# Fitting an antibody to ribosomal protein uL30

The antibody Fv studied here covers a patch of strands, loops and helices on the large ribosomal subunit protein uL30 from Acidithiobacillus. Charged and aromatic side chains share this surface.

Target sequence: MEVTMTDRVRVTLVRSLIGVTEKHRATVRGIGLRHTWHSVERDLTPELQGMLAKVPYLLRWEVIR

Starting design: VH: QVQLVQSGAEVKKPGSSVKVSCKASGYTFSKHPVHWVRQAPGQGLEWMGEILASYDFIDYNQRFKGRVTITADESTSTAYMELSSLRSEDTAVYYCARPGNNRSLYLDIWGQGTLVTVSS VL: DIVMTQTPLSLSVTPGQPASISCRSSQSLVGSDGKSQLHWYLQKPGQSPQLLIYEVSKRFSGVPDRFSGSGSGTDFTLKISRVEAEDVGVYYCMQMMQTPYTFGQGTKLEIK

Predicted structure:
Amino acid sequence: MEVTMTDRVRVTLVRSLIGVTEKHRATVRGIGLRHTWHSVERDLTPELQGMLAKVPYLLRWEVIR
Amino acid sequence: QVQLVQSGAEVKKPGSSVKVSCKASGYTFSKHPVHWVRQAPGQGLEWMGEILASYDFIDYNQRFKGRVTITADESTSTAYMELSSLRSEDTAVYYCARPGNNRSLYLDIWGQGTLVTVSS
Amino acid sequence: DIVMTQTPLSLSVTPGQPASISCRSSQSLVGSDGKSQLHWYLQKPGQSPQLLIYEVSKRFSGVPDRFSGSGSGTDFTLKISRVEAEDVGVYYCMQMMQTPYTFGQGTKLEIK
Repeated sequence: MEVTMTDRVRVTLVRSLIGVTEKHRATVRGIGLRHTWHSVERDLTPELQGMLAKVPYLLRWEVIR
Repeated sequence: QVQLVQSGAEVKKPGSSVKVSCKASGYTFSKHPVHWVRQAPGQGLEWMGEILASYDFIDYNQRFKGRVTITADESTSTAYMELSSLRSEDTAVYYCARPGNNRSLYLDIWGQGTLVTVSS
Repeated sequence: DIVMTQTPLSLSVTPGQPASISCRSSQSLVGSDGKSQLHWYLQKPGQSPQLLIYEVSKRFSGVPDRFSGSGSGTDFTLKISRVEAEDVGVYYCMQMMQTPYTFGQGTKLEIK
């Protein structure tokens, strides 16, 4: 069983983390985002999908190749 | 069709409060933020704040912090903006608005506006 | 706060002629994804604002192609290639890069 999700995504933090719950800030840090309007490129793993789903209001993301 | 329908015009005295409602229809209310924007007569637009109730997220323009309270009732798909300690300068049309989808950072759906007049 | 400055504040145009409106931000609106959250709205007389252009240059659904947007960094332009009577109203630029989100002062477009 070797099938995995191999799409890559660019994830951008689009809102300030001021006033955001600590749980949601921790999720943003787990994605690898530190500063508003900065991006990271990550493999779209099930783990990343779970993090994206927790804080969609803070993020914009798109598939890249 | 997606709509935002606001409560009717109000006339208020200085020092009182007003609560404007914004009822959403035609979409899943909890998935989209609601923004509040006001416009004094003959003036430009001023963003007041936003709420995204499903994530317990509220952000206020600091110019109004302490006087504005933004809330939402997911069961009725209705957002509310309450402005307290009203002054004549608060006479304006108050709009609710939302982005078209949860990844968009632009306001493409607007309510019809609610005129609030503050006079003695 | 990011200050948005529009010029001109008033514009009188003969039907069929072009119009151009400038919007300048007090700081750069470029995100690391290469996109700028700079949007243009039209408020027709007696109506709510309506979206024309999003992310600098993208026309919103149903907006005629005579409307175009351009610019980058701190300087942005809305152009109308041939003004029609229905284009009368006040045009606003808006930044949604950081709160408080802010609008330009507005540009009133009138027909001569």

All structures are modelled, so every effect on binding is a prediction rather than a measurement. Binder residues are marked HC (heavy chain) or LC (light chain) and numbered sequentially along each chain; unmarked residues belong to the target. Each mutant is built from and compared with the working design, the best so far.

## 1. LC D33N and LC E55T

LC D33 grazes R10, T12, S39 and R60, while LC E55 forms a salt bridge with R60. What verdict describes the predicted binding consequence?

Result: Decline. No reliable pose emerges to explain it, though removing two acids near the positive R60 may weaken attraction.

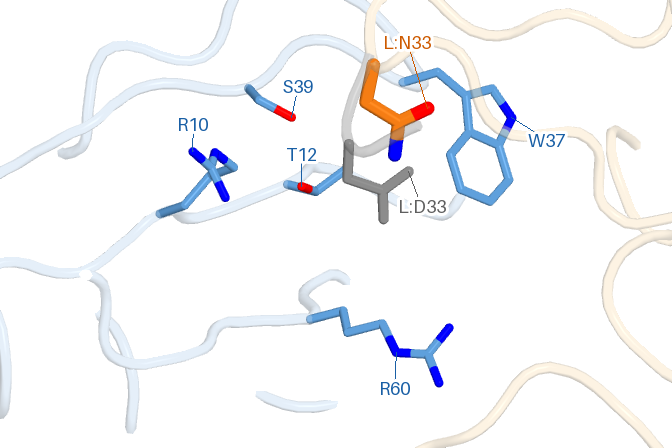
LC D33N near T12, S39 and R60, with the old side chain gray, the new orange and target residues blue. Throughout, dashed lines are the polar contacts of just the one model drawn; the text follows the consensus of the predictions, so the two can differ.

## 2. LC K35R and LC Q37E

LC K35 sits near the like-charged R60, and LC Q37 rests against W37. In which direction do these swaps push predicted binding?

Result: Upward, and both are kept. LC E37 still touches W37 and adds a salt bridge to R60. LC R35 lies against R60 and pairs with E62, while HC L105 leaves V14. The new charge pairs probably help.

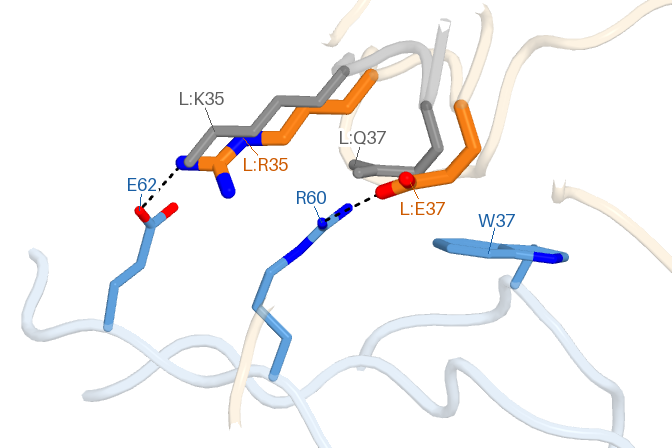
LC K35R and LC Q37E beside W37, R60 and E62.

## 3. LC S32G and LC M97F

LC S32 hydrogen-bonds to W37 and S39 and touches H38; LC M97 holds W37 through packing and a backbone bond. Is this mutant expected to bind any differently?

Result: Yes, more strongly, and it becomes the working design. LC F97 preserves both contacts, while LC G32 keeps only the backbone bond to W37. LC E55 loses its salt bridge, but HC L105 regains V14 and LC D33 gains a backbone bond to S39. Glycine may let the loop settle better, although either swap could be responsible.

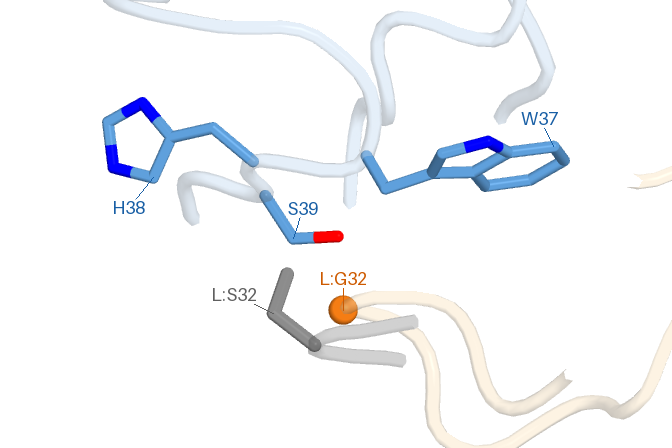
LC S32G beside W37, H38 and S39.

## 4. HC E50I and LC G32H

HC E50 forms a salt bridge with R15, and LC G32 bonds to the W37 backbone. Does the mutant retain, exceed or fall short of the working design's predicted binding?

Result: It falls far short, with no dependable pose. Isoleucine cannot pair with R15, and histidine may crowd the backbone contact.

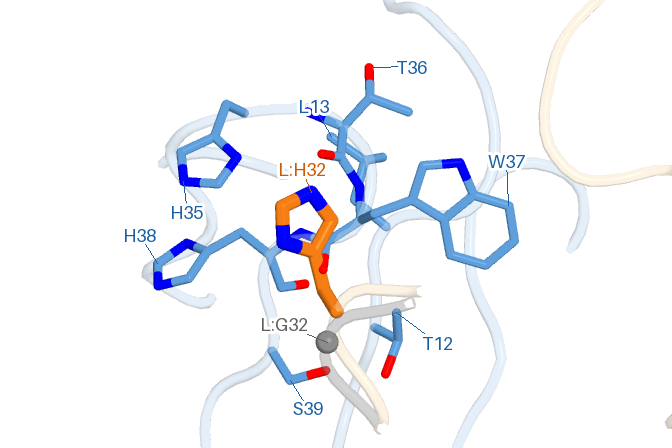
LC G32H, laid onto the earlier design's pose, near W37, H38 and S39.

## 5. HC P33F, HC R103P and HC S104A

HC P33 skims R15, HC R103 touches W61 and bonds to its backbone, and HC S104 has no lasting contact. What is the computed effect on binding?

Result: Improvement, and all three carry forward. HC F33 meets R15 and Y57, HC P103 meets R60, and HC A104 stays free. HC F57 loses R15 and HC L105 loses V14. Added aromatic packing and less positive charge near R60 plausibly outweigh the losses.

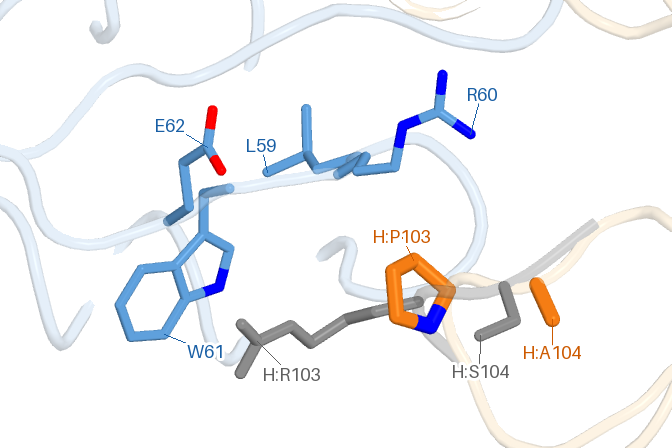
HC R103P and HC S104A near L59, R60 and W61.

## 6. LC R35Q and LC E55Y

LC R35 lies against R60, which LC E55 now only brushes. Which way does predicted binding move?

Result: Downward. LC Y55 hydrogen-bonds to R60, but LC Q35 scarcely reaches it. The new bond apparently cannot repay the loss of arginine packing and a nearby acid.

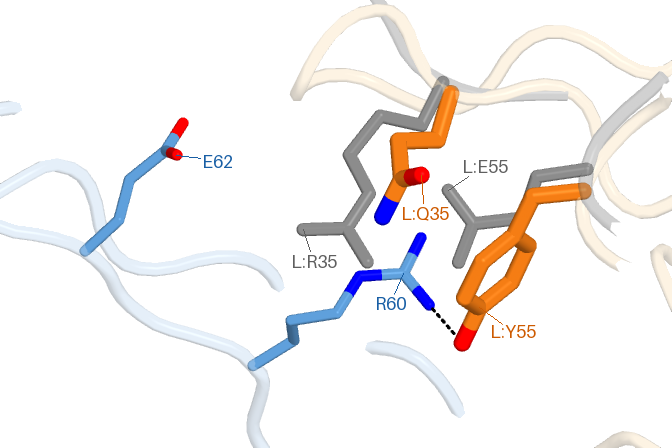
LC R35Q and LC E55Y with R60 and E62.

## 7. HC F57T and LC G32T

HC F57 covers V20 and Y57; LC G32 makes backbone bonds with W37 and S39. Would modelled binding differ?

Result: Yes, it is much weaker. HC T57 makes only glancing contact. LC T32 still bonds to both partners, but LC D33 loses its backbone bond to S39. Lost aromatic packing and a disturbed light-chain loop may both contribute.

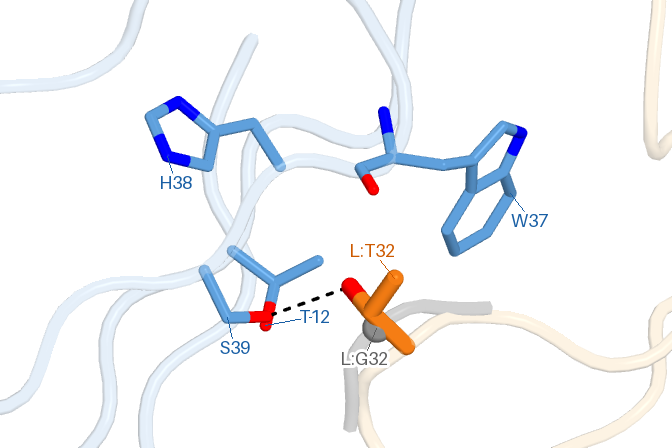
LC G32T among T12, W37, H38 and S39.

## 8. HC E50D and HC Y55W

HC E50 pairs with R15, and HC Y55 nestles against H24, P56 and Y57. Does predicted binding match, exceed or fall short of the working design's?

Result: It falls short. HC D50 preserves the salt bridge, whereas HC W55 finds no stable contact, suggesting that the larger ring fits poorly.

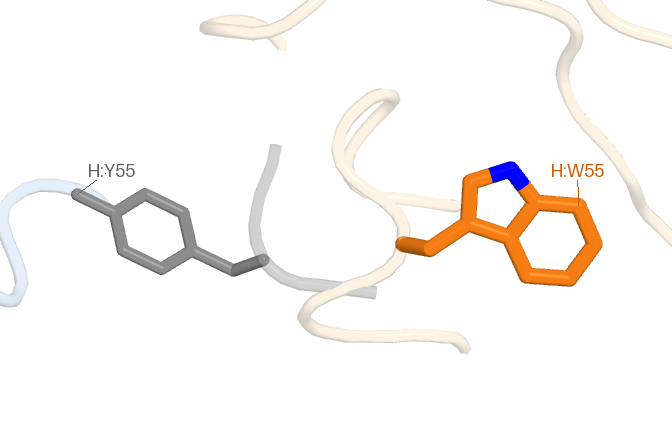
HC Y55W, with the old binder laid onto the new pose and no target residue close enough to draw.

## 9. HC F33L, HC Y55L and LC E55M

HC F33 touches R15 and Y57, HC Y55 touches H24, P56 and Y57, and LC E55 grazes R60. Which word sums up the expected binding change?

Result: Decline. HC L33 keeps only Y57, and HC L55 disengages. New packing, including LC M55 against R60, seemingly cannot replace two aromatic rings.

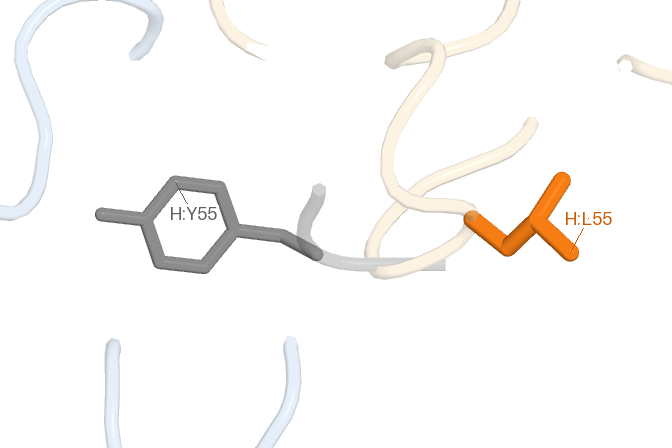
HC Y55L, with the old binder laid onto the new pose and no target residue within drawing range.

## 10. HC P103R and LC G32S

HC P103 rests on R60, and LC G32 makes backbone bonds with W37 and S39. Where does restoring the starting residues push predicted binding?

Result: Sharply downward. HC R103 returns to W61. LC S32 bonds to W37 and S39, but LC D33 loses T12 and its backbone bond to S39. Serine's bonds may come at its neighbour's expense, compounding the loss of proline's packing.

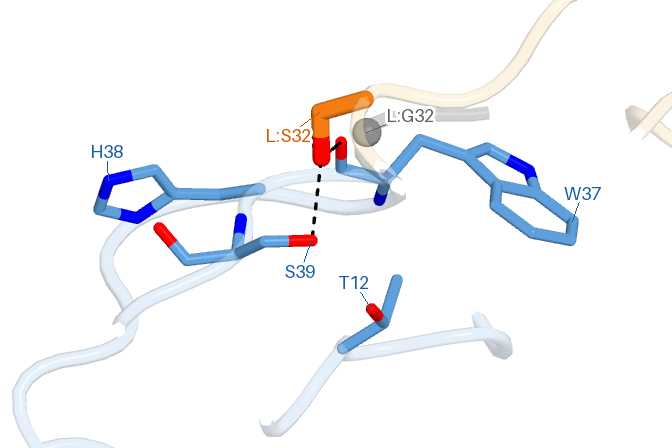
LC G32S near T12, W37, H38 and S39.

## 11. LC D33Q

LC D33 touches T12, makes a backbone bond to S39 and pairs with R60. Is the mutant predicted to bind differently?

Result: Yes, far more weakly. LC Q33 reaches R10 and hydrogen-bonds to T12 and S39, but the salt bridge disappears, as does the backbone bond between LC G32 and W37. Aspartate's charge and short reach probably both matter.

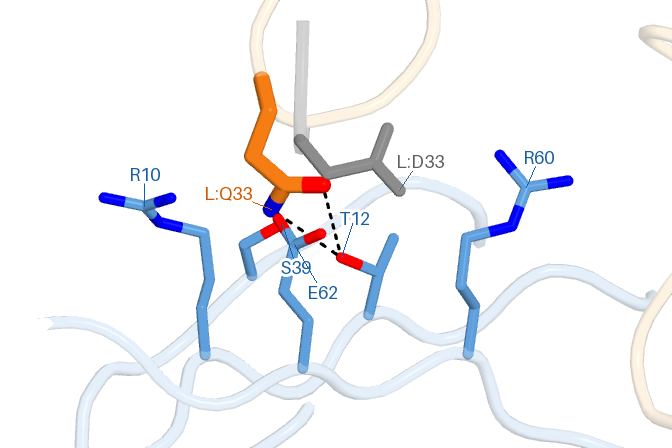
LC D33Q with R10, T12, S39 and R60.

## 12. HC Y55F and LC D33Q

HC Y55 contacts H24, P56 and Y57; LC D33 engages T12, S39 and R60. Does this pair retain, exceed or fall short of the working design's computed binding?

Result: It falls far short. HC F55 loses H24, and LC Q33 holds only S39. The light-chain swap was very costly alone, so the effect of removing tyrosine's hydroxyl remains unclear.

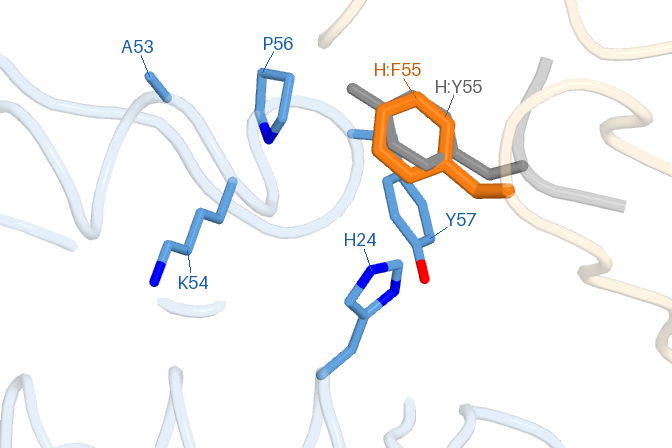
HC Y55F beside H24, P56 and Y57.

## 13. HC N102I

HC N102, in the third heavy-chain binding loop, has no steady partner on the target. What is the predicted binding consequence?

Result: Improvement, and the swap joins the working design. HC I102 packs against P56 and Y57, whose rings likely suit a nonpolar neighbour. R15 also gains a backbone bond with HC P103 and renewed contact with HC F57.

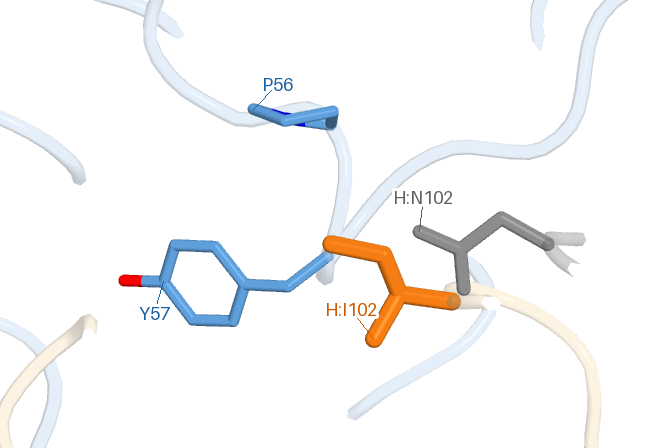
HC N102I beside P56 and Y57.

## 14. LC G32S and LC E37M

LC G32 bonds to the W37 backbone; LC E37 touches W37 and pairs with R60. In which direction does modelled binding shift?

Result: Downward. LC M37 keeps W37 but forfeits the salt bridge. LC S32 adds hydrogen bonds, while LC D33 again loses T12 and S39. Either loss could explain the drop.

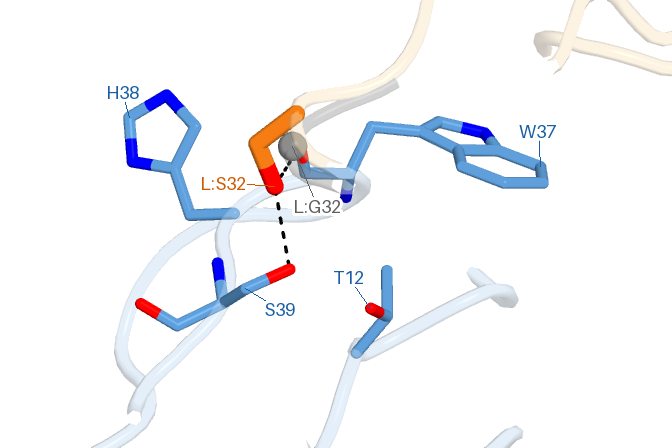
LC G32S with T12, W37, H38 and S39.

## 15. HC Y55N and LC M96H

HC Y55 leans on P56 and Y57, and LC M96 brushes W37. Would these swaps alter predicted binding?

Result: Yes, it weakens. LC H96 remains peripheral, HC N55 makes no lasting contact, and HC P103 loses R15 and L59. The missing tyrosine ring is the likelier cause.

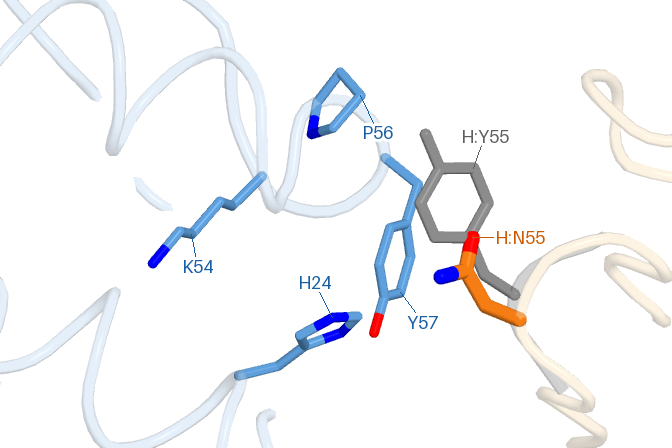
HC Y55N near H24, P56 and Y57.

## 16. HC I102E

HC I102 sits against P56 and Y57. Does the mutant's expected binding match, exceed or fall short of the working design's?

Result: It falls short. HC E102 holds neither residue, and HC P103 loses R15 and L59. A charged group seems ill suited to this nonpolar patch.

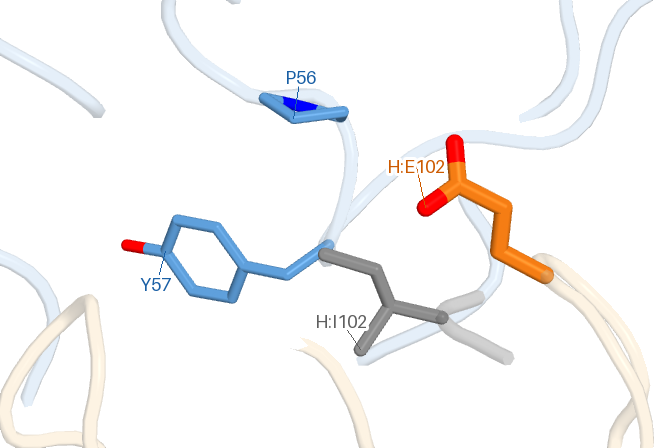
HC I102E near P56 and Y57.

## 17. HC Y55L and LC G32R

HC Y55 covers P56 and Y57, and LC G32 bonds to the W37 backbone. What word describes the computed binding effect?

Result: Decline, and a large one. HC L55 trades P56 for H24. LC R32 keeps the backbone bond and touches H38 and S39, but LC D33 and HC P103 lose their backbone bonds. Added bulk may unsettle the light-chain loop, though neither swap is isolated.

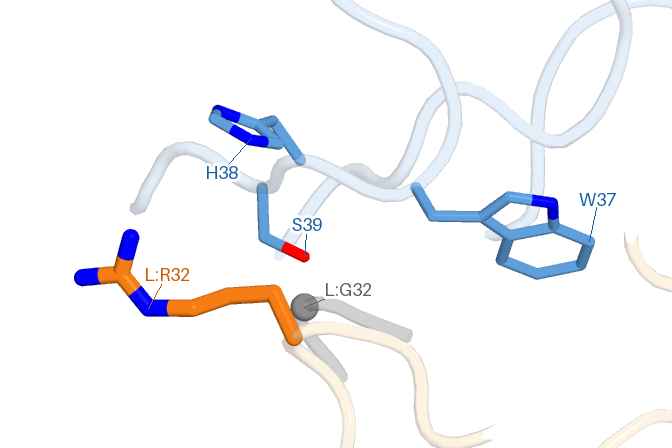
LC G32R beside W37, H38 and S39.

## 18. HC P103R and LC R35N

HC P103 makes a backbone bond to R15 and touches Y57, L59 and R60; LC R35 also meets R60. Which way do the swaps push predicted binding?

Result: Downward. Both new residues merely skim the target, so lost packing around R60 is a plausible cause.

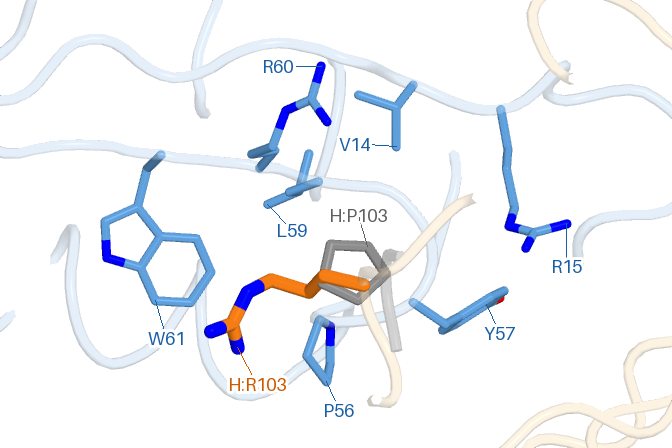
HC P103R among R15, Y57, L59, R60 and W61.

## What this target wants from a binder

The best design is mutant 13, with a confidently modelled interface and far better predicted binding than the start. It carries HC P33F, HC N102I, HC R103P, HC S104A, LC S32G, LC K35R, LC Q37E and LC M97F.

Final design: VH: QVQLVQSGAEVKKPGSSVKVSCKASGYTFSKHFVHWVRQAPGQGLEWMGEILASYDFIDYNQRFKGRVTITADESTSTAYMELSSLRSEDTAVYYCARPGNIPALYLDIWGQGTLVTVSS VL: DIVMTQTPLSLSVTPGQPASISCRSSQSLVGGDGRSELHWYLQKPGQSPQLLIYEVSKRFSGVPDRFSGSGSGTDFTLKISRVEAEDVGVYYCMQMFQTPYTFGQGTKLEIK

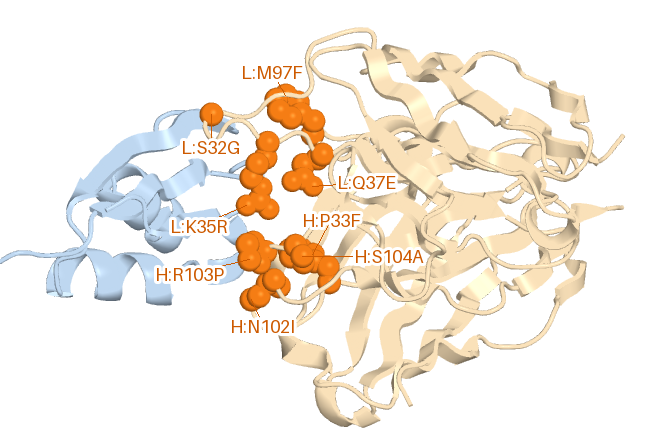
The final complex, with the target pale blue, the binder pale orange and side chains changed from the start as orange spheres.

The predictions favor acids facing the target's arginines: HC E50 at R15, and LC D33 and LC E37 at R60. Around P56 and Y57 they favor aromatic HC F33, HC Y55 and HC F57, alongside nonpolar HC L52, HC I102 and HC P103. W37 takes packing from HC L105 and LC F97 and a backbone bond from tiny LC G32, while LC R35 lies against R60.

Single swaps argue most directly against glutamine at LC 33 and glutamate at HC 102. Combined swaps also suggest avoiding larger residues at LC 32, shorter ones at LC 35, arginine at HC 103 and replacement of HC Y55. Extra hydrogen bonds appear to offer little when they displace existing salt bridges or backbone pairing.